The starting design is a 121-residue nanobody that lies against a largely helical surface of beta-galactosidase, represented here by what may be a single domain. All structures and binding effects described here come from computation rather than measurement.

Target sequence: MAKMSAKEMSLRAIELYYEGKHDELETILDALRERAPKTHRRTVEHLDSIIHDNAMLDVIGEIELW

Starting nanobody: QVQLVESGGGLVQAGGSLRLSCAASGFTSPPLETRWYRQAPGKEREWVAAISSLSGRTYYADSVKGRFTISRDNAKNTVYLQMNSLKPEDTAVYYCNVLEGLPGGYFTEYWGQGTQVTVSA

Predicted structure:
């Protein structure tokens, strides 16, 4: 594939987050912002929601009960 | 070595304002979320506010919505908590907390030493 679509970049960003490759995540999100601002916005909002929801589980202590 | 340094606490009369700062250094990867917590004497630590590193989206506990504003200065690697319309019940030690991401969607948490905020009636 010579060039990733905006959708493919969005999915790759989610993969990079779970792989812990945060420098590469930042790079692909910067590129997505330039090429497809609406897709970029949805992608970062989705990632932020995942991150914040997981952080709030830690705040309410459900993970720590184990 | 990760280091979080809070500052800006103090004594203020009810209705007053303070701005807290959390300066961060020593991270090996960019933080994912920076949060403020507080702990009043005899109470459990409670979450106050958070700011996402990816989008800058902000989150607030209901008790502070409309009065507190969290913000980030990326050039200074510093997060701020602007506290307006302060009430005696806001009296607490305020802690900065940073989430550093790990593979698999897990986190490492880092805590500052805290800064005292006292709001007199």
């Amino acid at each position: 594939m010579a060039k990733m679509s905006a959708k493919e970049m969005s999915l790759r960003a989610i993969e990079l987050y779970y792989e812990g490759k945060h420098d590469e995540l930042e790079t692909i999100l910067d590129a997505l912002r330039e090429r497809a601002p609406k897709t970029h916005r949805r992608t970062v909002e989705h990632l932020d929601s995942i991150i914040h929801d997981n952080a709030m589980l830690d705040v309410i202590g459900e993970i720590e009960l184990w | 070595q990760v280091q979080l340094v809070e500052s800006g606490g103090g004594l203020v009369q009810a209705g007053g304002s303070l701005r807290l700062s959390c300066a961060a250094s020593g991270f090996t990867s960019p933080p994912l979320e920076t949060r403020w917590y507080r702990q009043a004497p005899g109470k459990e630590r409670e979450w106050v506010a958070a700011i996402s590193s990816l989008s800058g989206r902000t989150y607030y506990a209901d008790s502070v919505k409309g009065r507190f504003t969290i913000s980030r200065d990326n050039a200074k690697n510093t997060v701020y908590l602007q506290m307006n319309s302060l009430k005696p019940e806001d009296t607490a030690v305020y802690y900065c907390n940073v989430l550093e991401g790990l593979p698999g969607g897990y986190f490492t948490e880092y805590w500052g030493q805290g800064t005292q905020v006292t709001v007199s009636a």

Residues are numbered sequentially along each chain, not by an antibody scheme. In CDR1, Leu32 rests on the target's Ile51 and Glu33 hydrogen-bonds to its His52. In CDR2, Ser52 and Ser55 hydrogen-bond to the target's Asp48. CDR3 stretches from the target's Tyr18, which shares a backbone hydrogen bond with the binder's Gly104, to its Asp58, close to the binder's like-charged Glu109. Framework residues Tyr37 and Trp47 meet the target's Val59 and Met56, respectively.

Each variant is built on and compared with the working design, the best one so far. We begin with L32S/S52Y/P103Y. Leu32 touches the target's Ile51, Ser52 bonds to its Asp48, and Pro103 lies against its Glu19 and Gly20. The variant is predicted to bind less strongly and is set aside. It cannot be placed reliably on the target, so its contacts are unknown. A lost hydrophobic contact or crowding near the target's Asp48 could be responsible, but the mutations cannot be separated here.

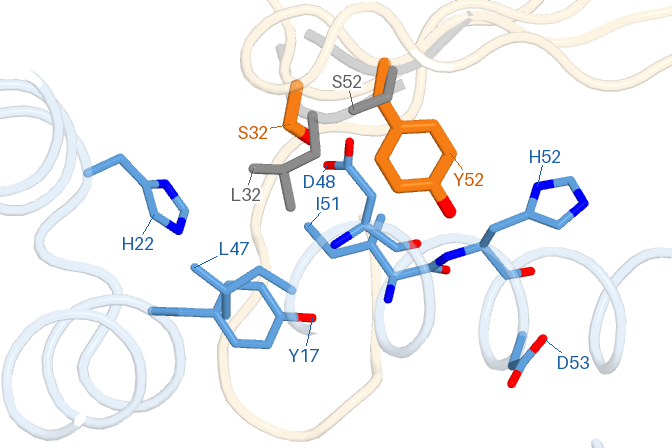
S52Y and L32S laid onto the earlier pose near the target's Asp48, Ile51 and His52, with old side chains gray, new ones orange and target residues blue. In every panel, a dashed line is a polar contact in that particular model; the text counts only contacts that most of the models share.

G105Y puts an aromatic ring on a CDR3 glycine that only grazes the target's Tyr17, Tyr18 and Asn54. This binder is predicted to hold the target more loosely, and the mutation is dropped. No dependable pose emerges. Glycine allows backbone angles that other residues resist, and the loop may need that freedom.

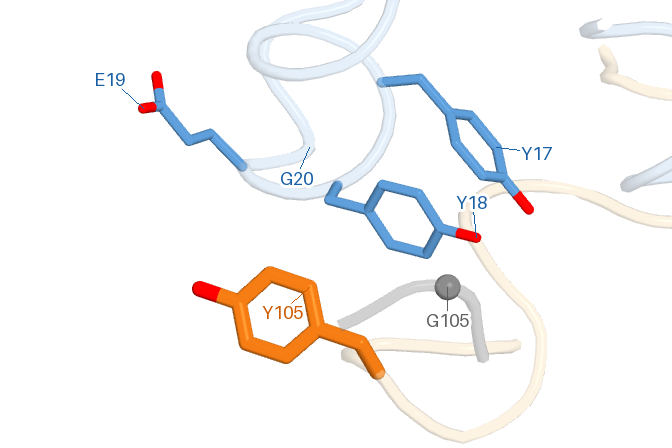
G105Y laid onto the earlier pose, beside the target's Tyr17, Tyr18, Glu19 and Gly20.

L54F enlarges a CDR2 leucine that leans on the target's Leu47. The variant's affinity is estimated to be higher than that of the working design, which it replaces. Phe54 reaches the target's Leu25, Leu29, Val44, Leu47, Asp48 and Ile51, and its backbone hydrogen-bonds to that aspartate. The ring probably covers a hydrophobic patch that leucine only partly fills, shielding more nonpolar surface from water.

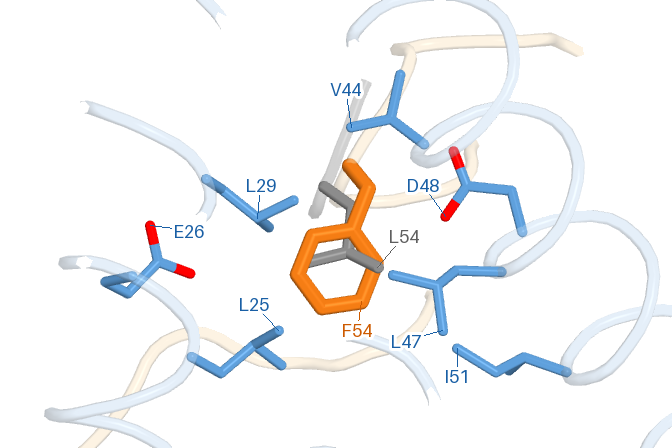
L54F among the target's Leu25, Leu29, Val44, Leu47, Asp48 and Ile51.

P30T replaces a CDR1 proline in faint contact with the target's His22 and Glu26. The computed binding outlook is neutral, so proline stays. Thr30 makes a backbone hydrogen bond to the target's His22 and also bonds to its Glu26. Such bonds may do little more than replace those the same groups made with water.

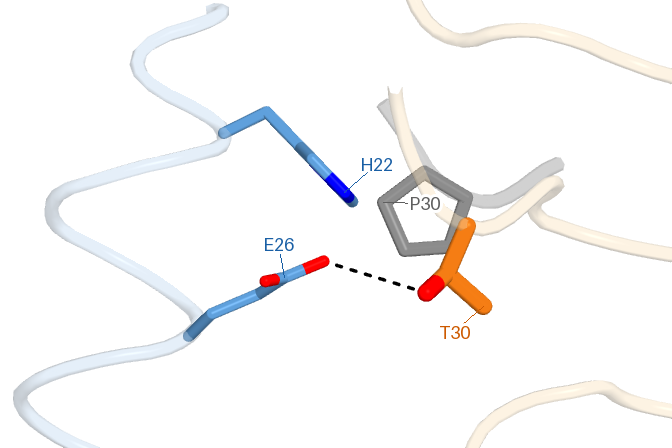
P30T next to the target's His22 and Glu26.

S52G removes the side chain from a CDR2 serine that sits against the target's Asp48. In the prediction, this binder far outperforms the working design and takes its place. Gly52 hardly meets the aspartate, and Phe54 no longer presses on it, but the backbone of Ser53 gains a hydrogen bond to it. The binder's Pro30 also settles on the target's His22, and its Trp47 on the target's His52. Removing the serine probably lets the loop fit more closely around the carboxylate, showing how a mutation can act through its neighbors.

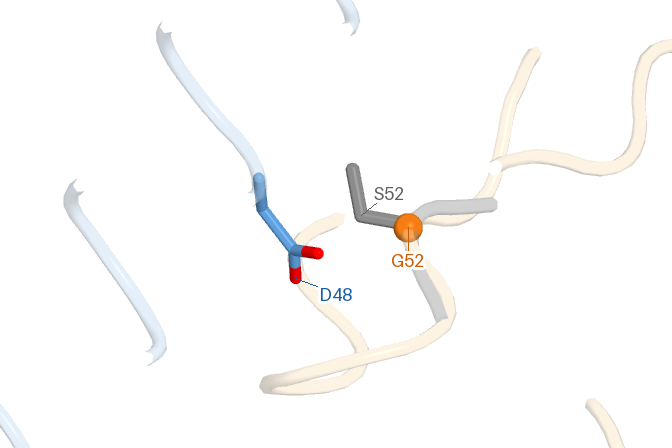
S52G beside the target's Asp48.

F54L/R57G/F107D alters two loops. Phe54 fills the hydrophobic patch, Arg57 brushes the target's Asp48 and Ser49, and Phe107 rests on its Asn54 and Ala55. The predicted effect on binding is strongly negative, and the variant is discarded. Leu54 keeps only the target's Val44 and Leu47 from the patch, Gly57 skims its Asp48, and Asp107 merely grazes its Tyr17. Ser53 also loses its backbone bond. Reversing L54F probably accounts for some of the loss, though the other mutations may add to it.

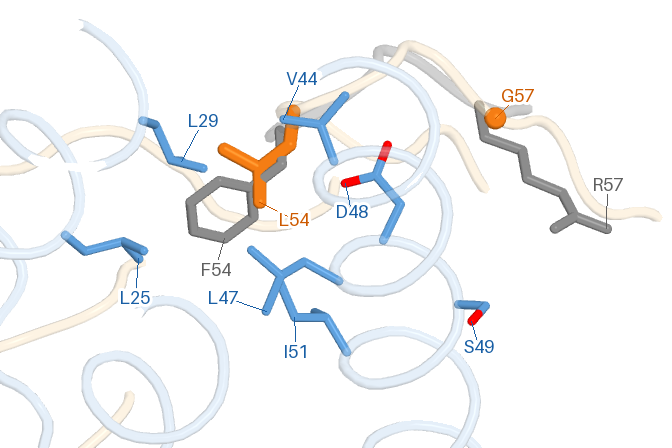
F54L and R57G with the target's Leu25, Leu29, Val44, Leu47, Asp48, Ser49 and Ile51.

In S29P/G56L/G104F, the outgoing Ser29 touches the target's His22, while Gly56 and Gly104 make backbone hydrogen bonds to its Asp48 and Tyr18, respectively. The variant is expected to bind less strongly and is not kept. All these contacts survive. Elsewhere, Pro30 leaves the target's His22 and Phe54 regains contact with its Asp48. The contacts do not explain the decline, though strain from replacing loop glycines is one possibility.

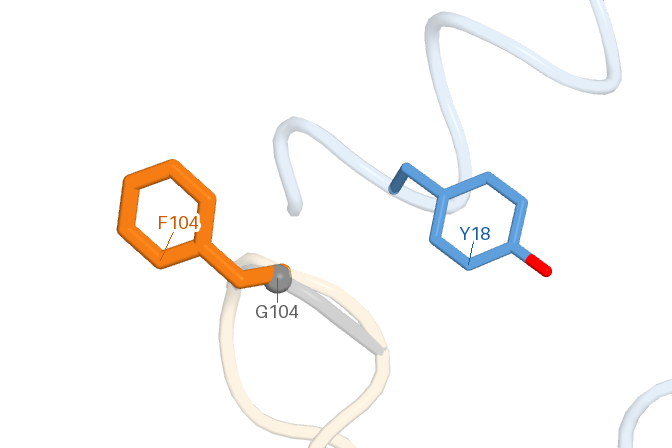
G104F beside the target's Tyr18.

P30I swaps the proline now resting on the target's His22 for a branched hydrophobic residue. This binder is expected to hold the target about as tightly as the working design, which is unchanged. Ile30 keeps the contact, and neighboring Ser29 shifts from touching the histidine to hydrogen-bonding with it. Either side chain seems to cover this spot adequately.

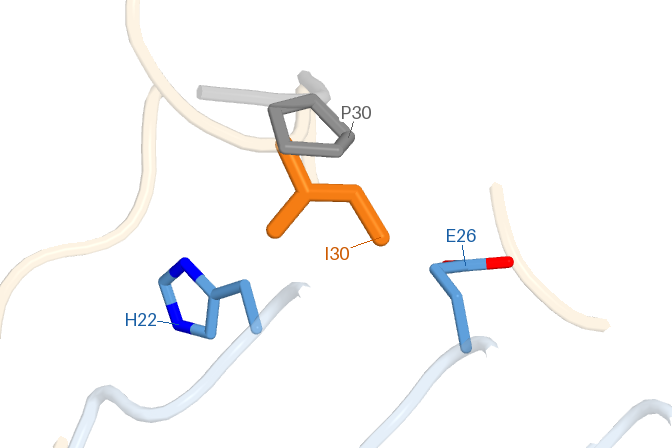
P30I with the target's His22 and Glu26.

G56D/L99R/G105M changes Gly56, whose backbone bonds to the target's Asp48, along with Leu99, which skims its Ile51 and Ala55, and Gly105, lightly touching its Tyr17, Tyr18 and Asn54. The variant's affinity is estimated to be far lower than that of the working design, and it is dropped. Its position on the target is uncertain. An acid beside the target's aspartate, a charge near nonpolar residues and the loss of Gly105 are all plausible causes, and none is isolated.

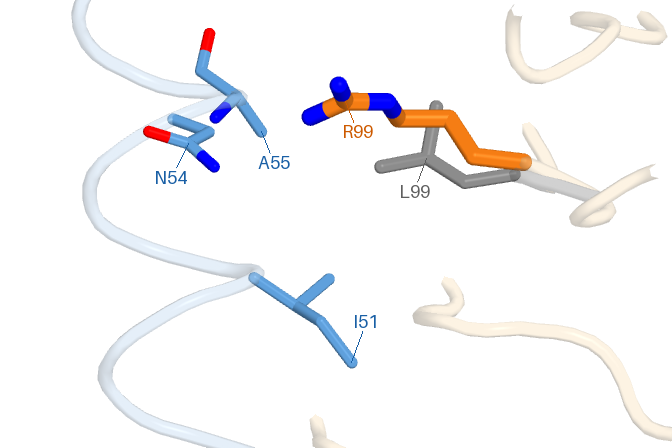
L99R laid onto the earlier pose, near the target's Ile51, Asn54 and Ala55.

F107Y adds a hydroxyl to the CDR3 ring that lies on the target's Asn54 and Ala55. The modelled outlook for binding is neutral, and phenylalanine is retained. Tyr107 still meets the target's Ala55 and hydrogen-bonds to its Asp58, but gives up its Asn54. The new bond may simply offset the lost packing.

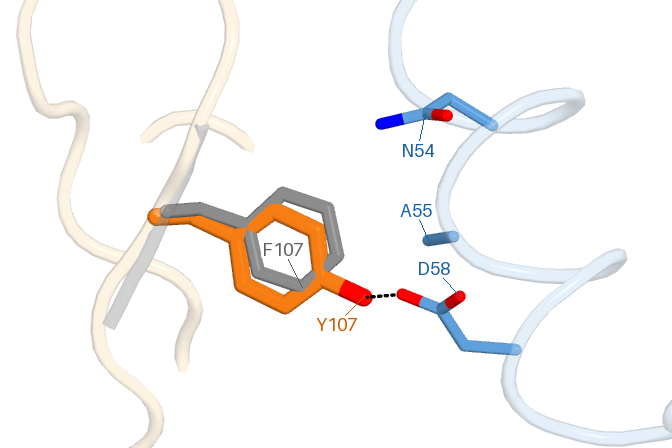
F107Y with the target's Asn54, Ala55 and Asp58.

G105D places a small acidic side chain on the glycine near the target's Tyr17, Tyr18 and Asn54. The modelled binder underperforms the working design and is set aside. Asp105 finds no lasting partner, Gly104 loses its backbone bond to the target's Tyr18, and Ser29 leaves its His22. Glu109 moves away from the target's Asp58, but any relief of repulsion is apparently not enough. Since tyrosine and aspartate both set binding back in the predictions, the loop's shape probably depends on glycine here.

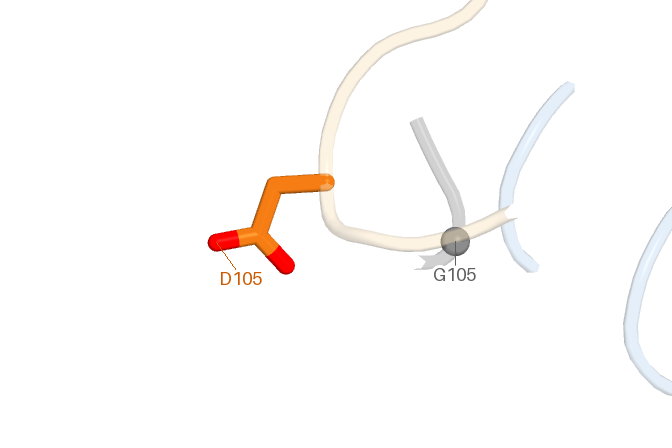
G105D, with the old binder laid onto the new pose and no target residue close enough to draw.

G101Y adds a ring at a CDR3 glycine that has no consistent contact with the target. The computed effect on binding is strongly negative, so glycine stays. Tyr101 does reach the target's Tyr17, His22 and Leu25. However, Gly104 loses its bond to the target's Tyr18, Ser29 its contact with the target's His22, and Phe107 its contact with the target's Asn54. The ring probably wedges the loop out of position, so new contacts must be weighed against those they displace.

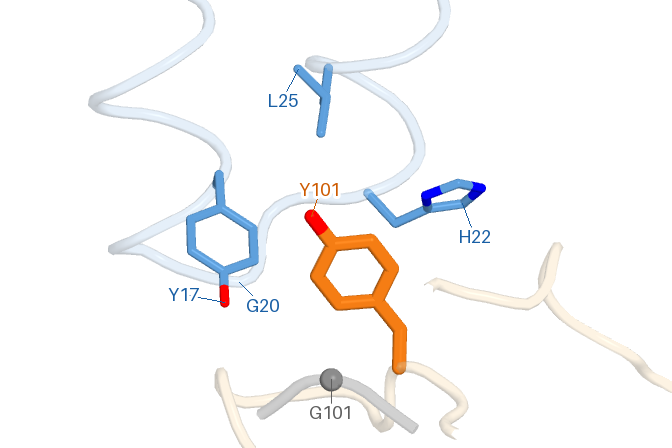
G101Y among the target's Tyr17, Gly20, His22 and Leu25.

L32V/S55L/P103N touches every CDR. Leu32 lies on the target's Tyr17 and Ile51, and Pro103 skims its Tyr18, Glu19 and Gly20. Ser55 meets the target's Val44 and Glu45 and bonds to its Asp48 through both backbone and side chain. The variant is predicted to bind much less strongly and is discarded. Val32 no longer reaches the target's Tyr17, Leu55 lacks the hydroxyl bond, and Asn103 makes only glancing contact. Gly104 again loses its backbone bond. Arg57 gains a salt bridge to the target's Glu45 and a hydrogen bond to its Ser49, yet these seem outweighed by losses that cannot be pinned on one mutation.

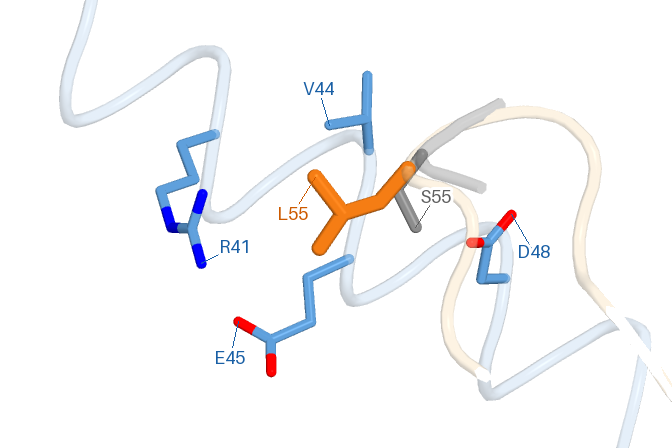
S55L with the target's Arg41, Val44, Glu45 and Asp48.

G52K introduces a long, positively charged side chain at the glycine just touching the target's Asp48. This binder is predicted to hold the target far more loosely and is not kept. No trustworthy pose is found. Lysine could in principle pair with aspartate, but since even serine is predicted to fare worse than glycine here, space probably matters more than charge.

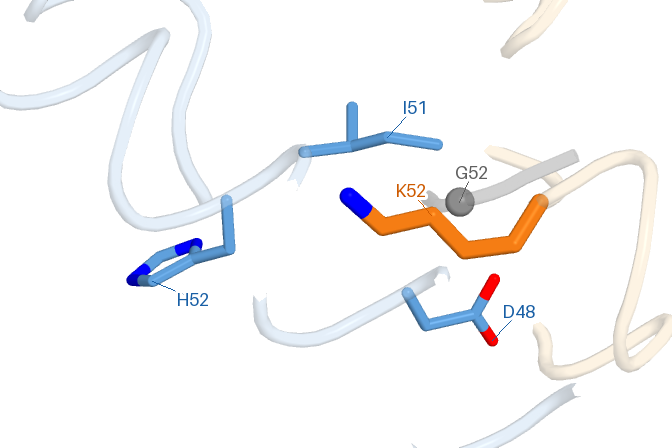
G52K near the target's Asp48, Ile51 and His52.

P30L tries leucine in place of the proline on the target's His22. The variant's affinity is estimated to be close to that of the working design, so proline remains. Leu30 keeps the contact, and Ser29 hydrogen-bonds to the histidine. With threonine, isoleucine and leucine all matching proline, this position appears tolerant.

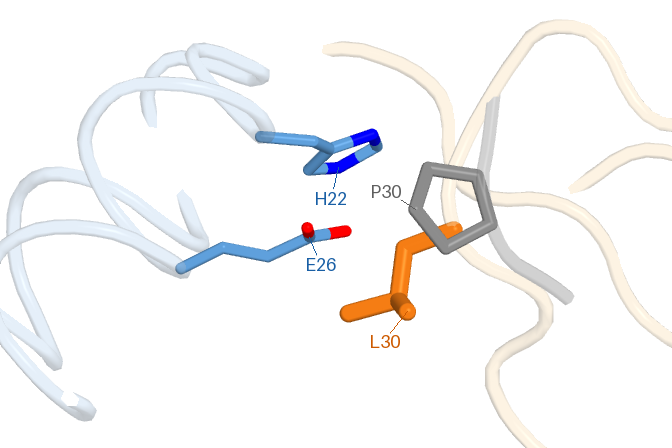
P30L beside the target's His22 and Glu26.

P30I/P103Y/F107Y changes Pro30 on the target's His22, Pro103 at the edge of its Tyr18, Glu19 and Gly20, and Phe107 on its Asn54 and Ala55. The predicted binding outlook is positive, and this variant becomes the working design. Ile30 and Ser29 both engage the target's His22, while Tyr103 touches as lightly as proline did. Tyr107 trades packing for a hydrogen bond to the target's Asp58, and Glu109 is no longer near that acid. P30I and F107Y are each predicted to be neutral alone, so the gain may come from P103Y or from the combination. The contacts do not settle which.

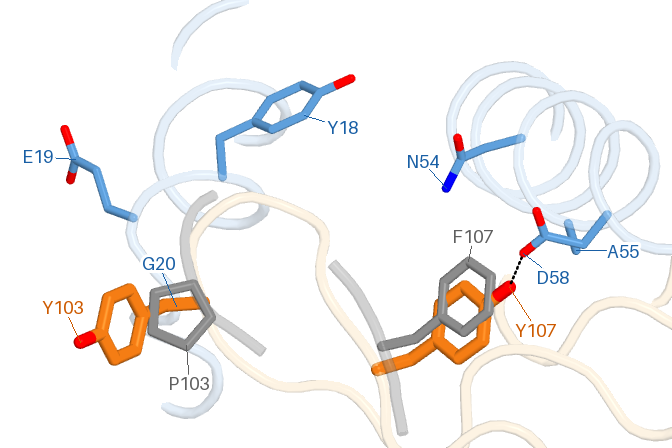
F107Y and P103Y with the target's Tyr18, Glu19, Gly20, Asn54, Ala55 and Asp58.

This is the best design overall. It carries P30I/S52G/L54F/P103Y/F107Y, has a confidently modelled interface, and is predicted to bind far better than the start.

Final nanobody: QVQLVESGGGLVQAGGSLRLSCAASGFTSIPLETRWYRQAPGKEREWVAAIGSFSGRTYYADSVKGRFTISRDNAKNTVYLQMNSLKPEDTAVYYCNVLEGLYGGYYTEYWGQGTQVTVSA

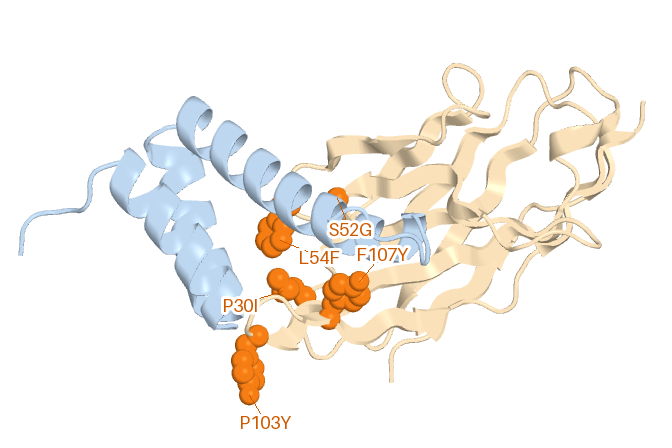
The whole final complex, with the target pale blue, the binder pale orange and side chains that differ from the start as orange spheres.

For this target, the predictions favor a CDR2 that wraps closely around the target's Asp48. That means glycine at binder position 52, backbone hydrogen bonds from positions 53 through 57, and probably the hydroxyl of Ser55. They also favor a large hydrophobic ring at binder position 54 to cover the target's Leu25, Leu29, Val44, Leu47 and Ile51.

Around this core, the favored design keeps Leu32 on the target's Tyr17 and Ile51, and gathers Glu33, Trp47 and Tyr59 around its His52, though these last residues were never varied. In CDR3, it preserves the backbone bond from Gly104 to the target's Tyr18. Binder position 30 accepts several side chains and position 107 either phenylalanine or tyrosine, while Tyr103 is supported only in combination. The predictions argue against adding side chains at binder positions 52, 101 and 105, shrinking Phe54, or gaining new contacts at the cost of the loops' existing backbone bonds.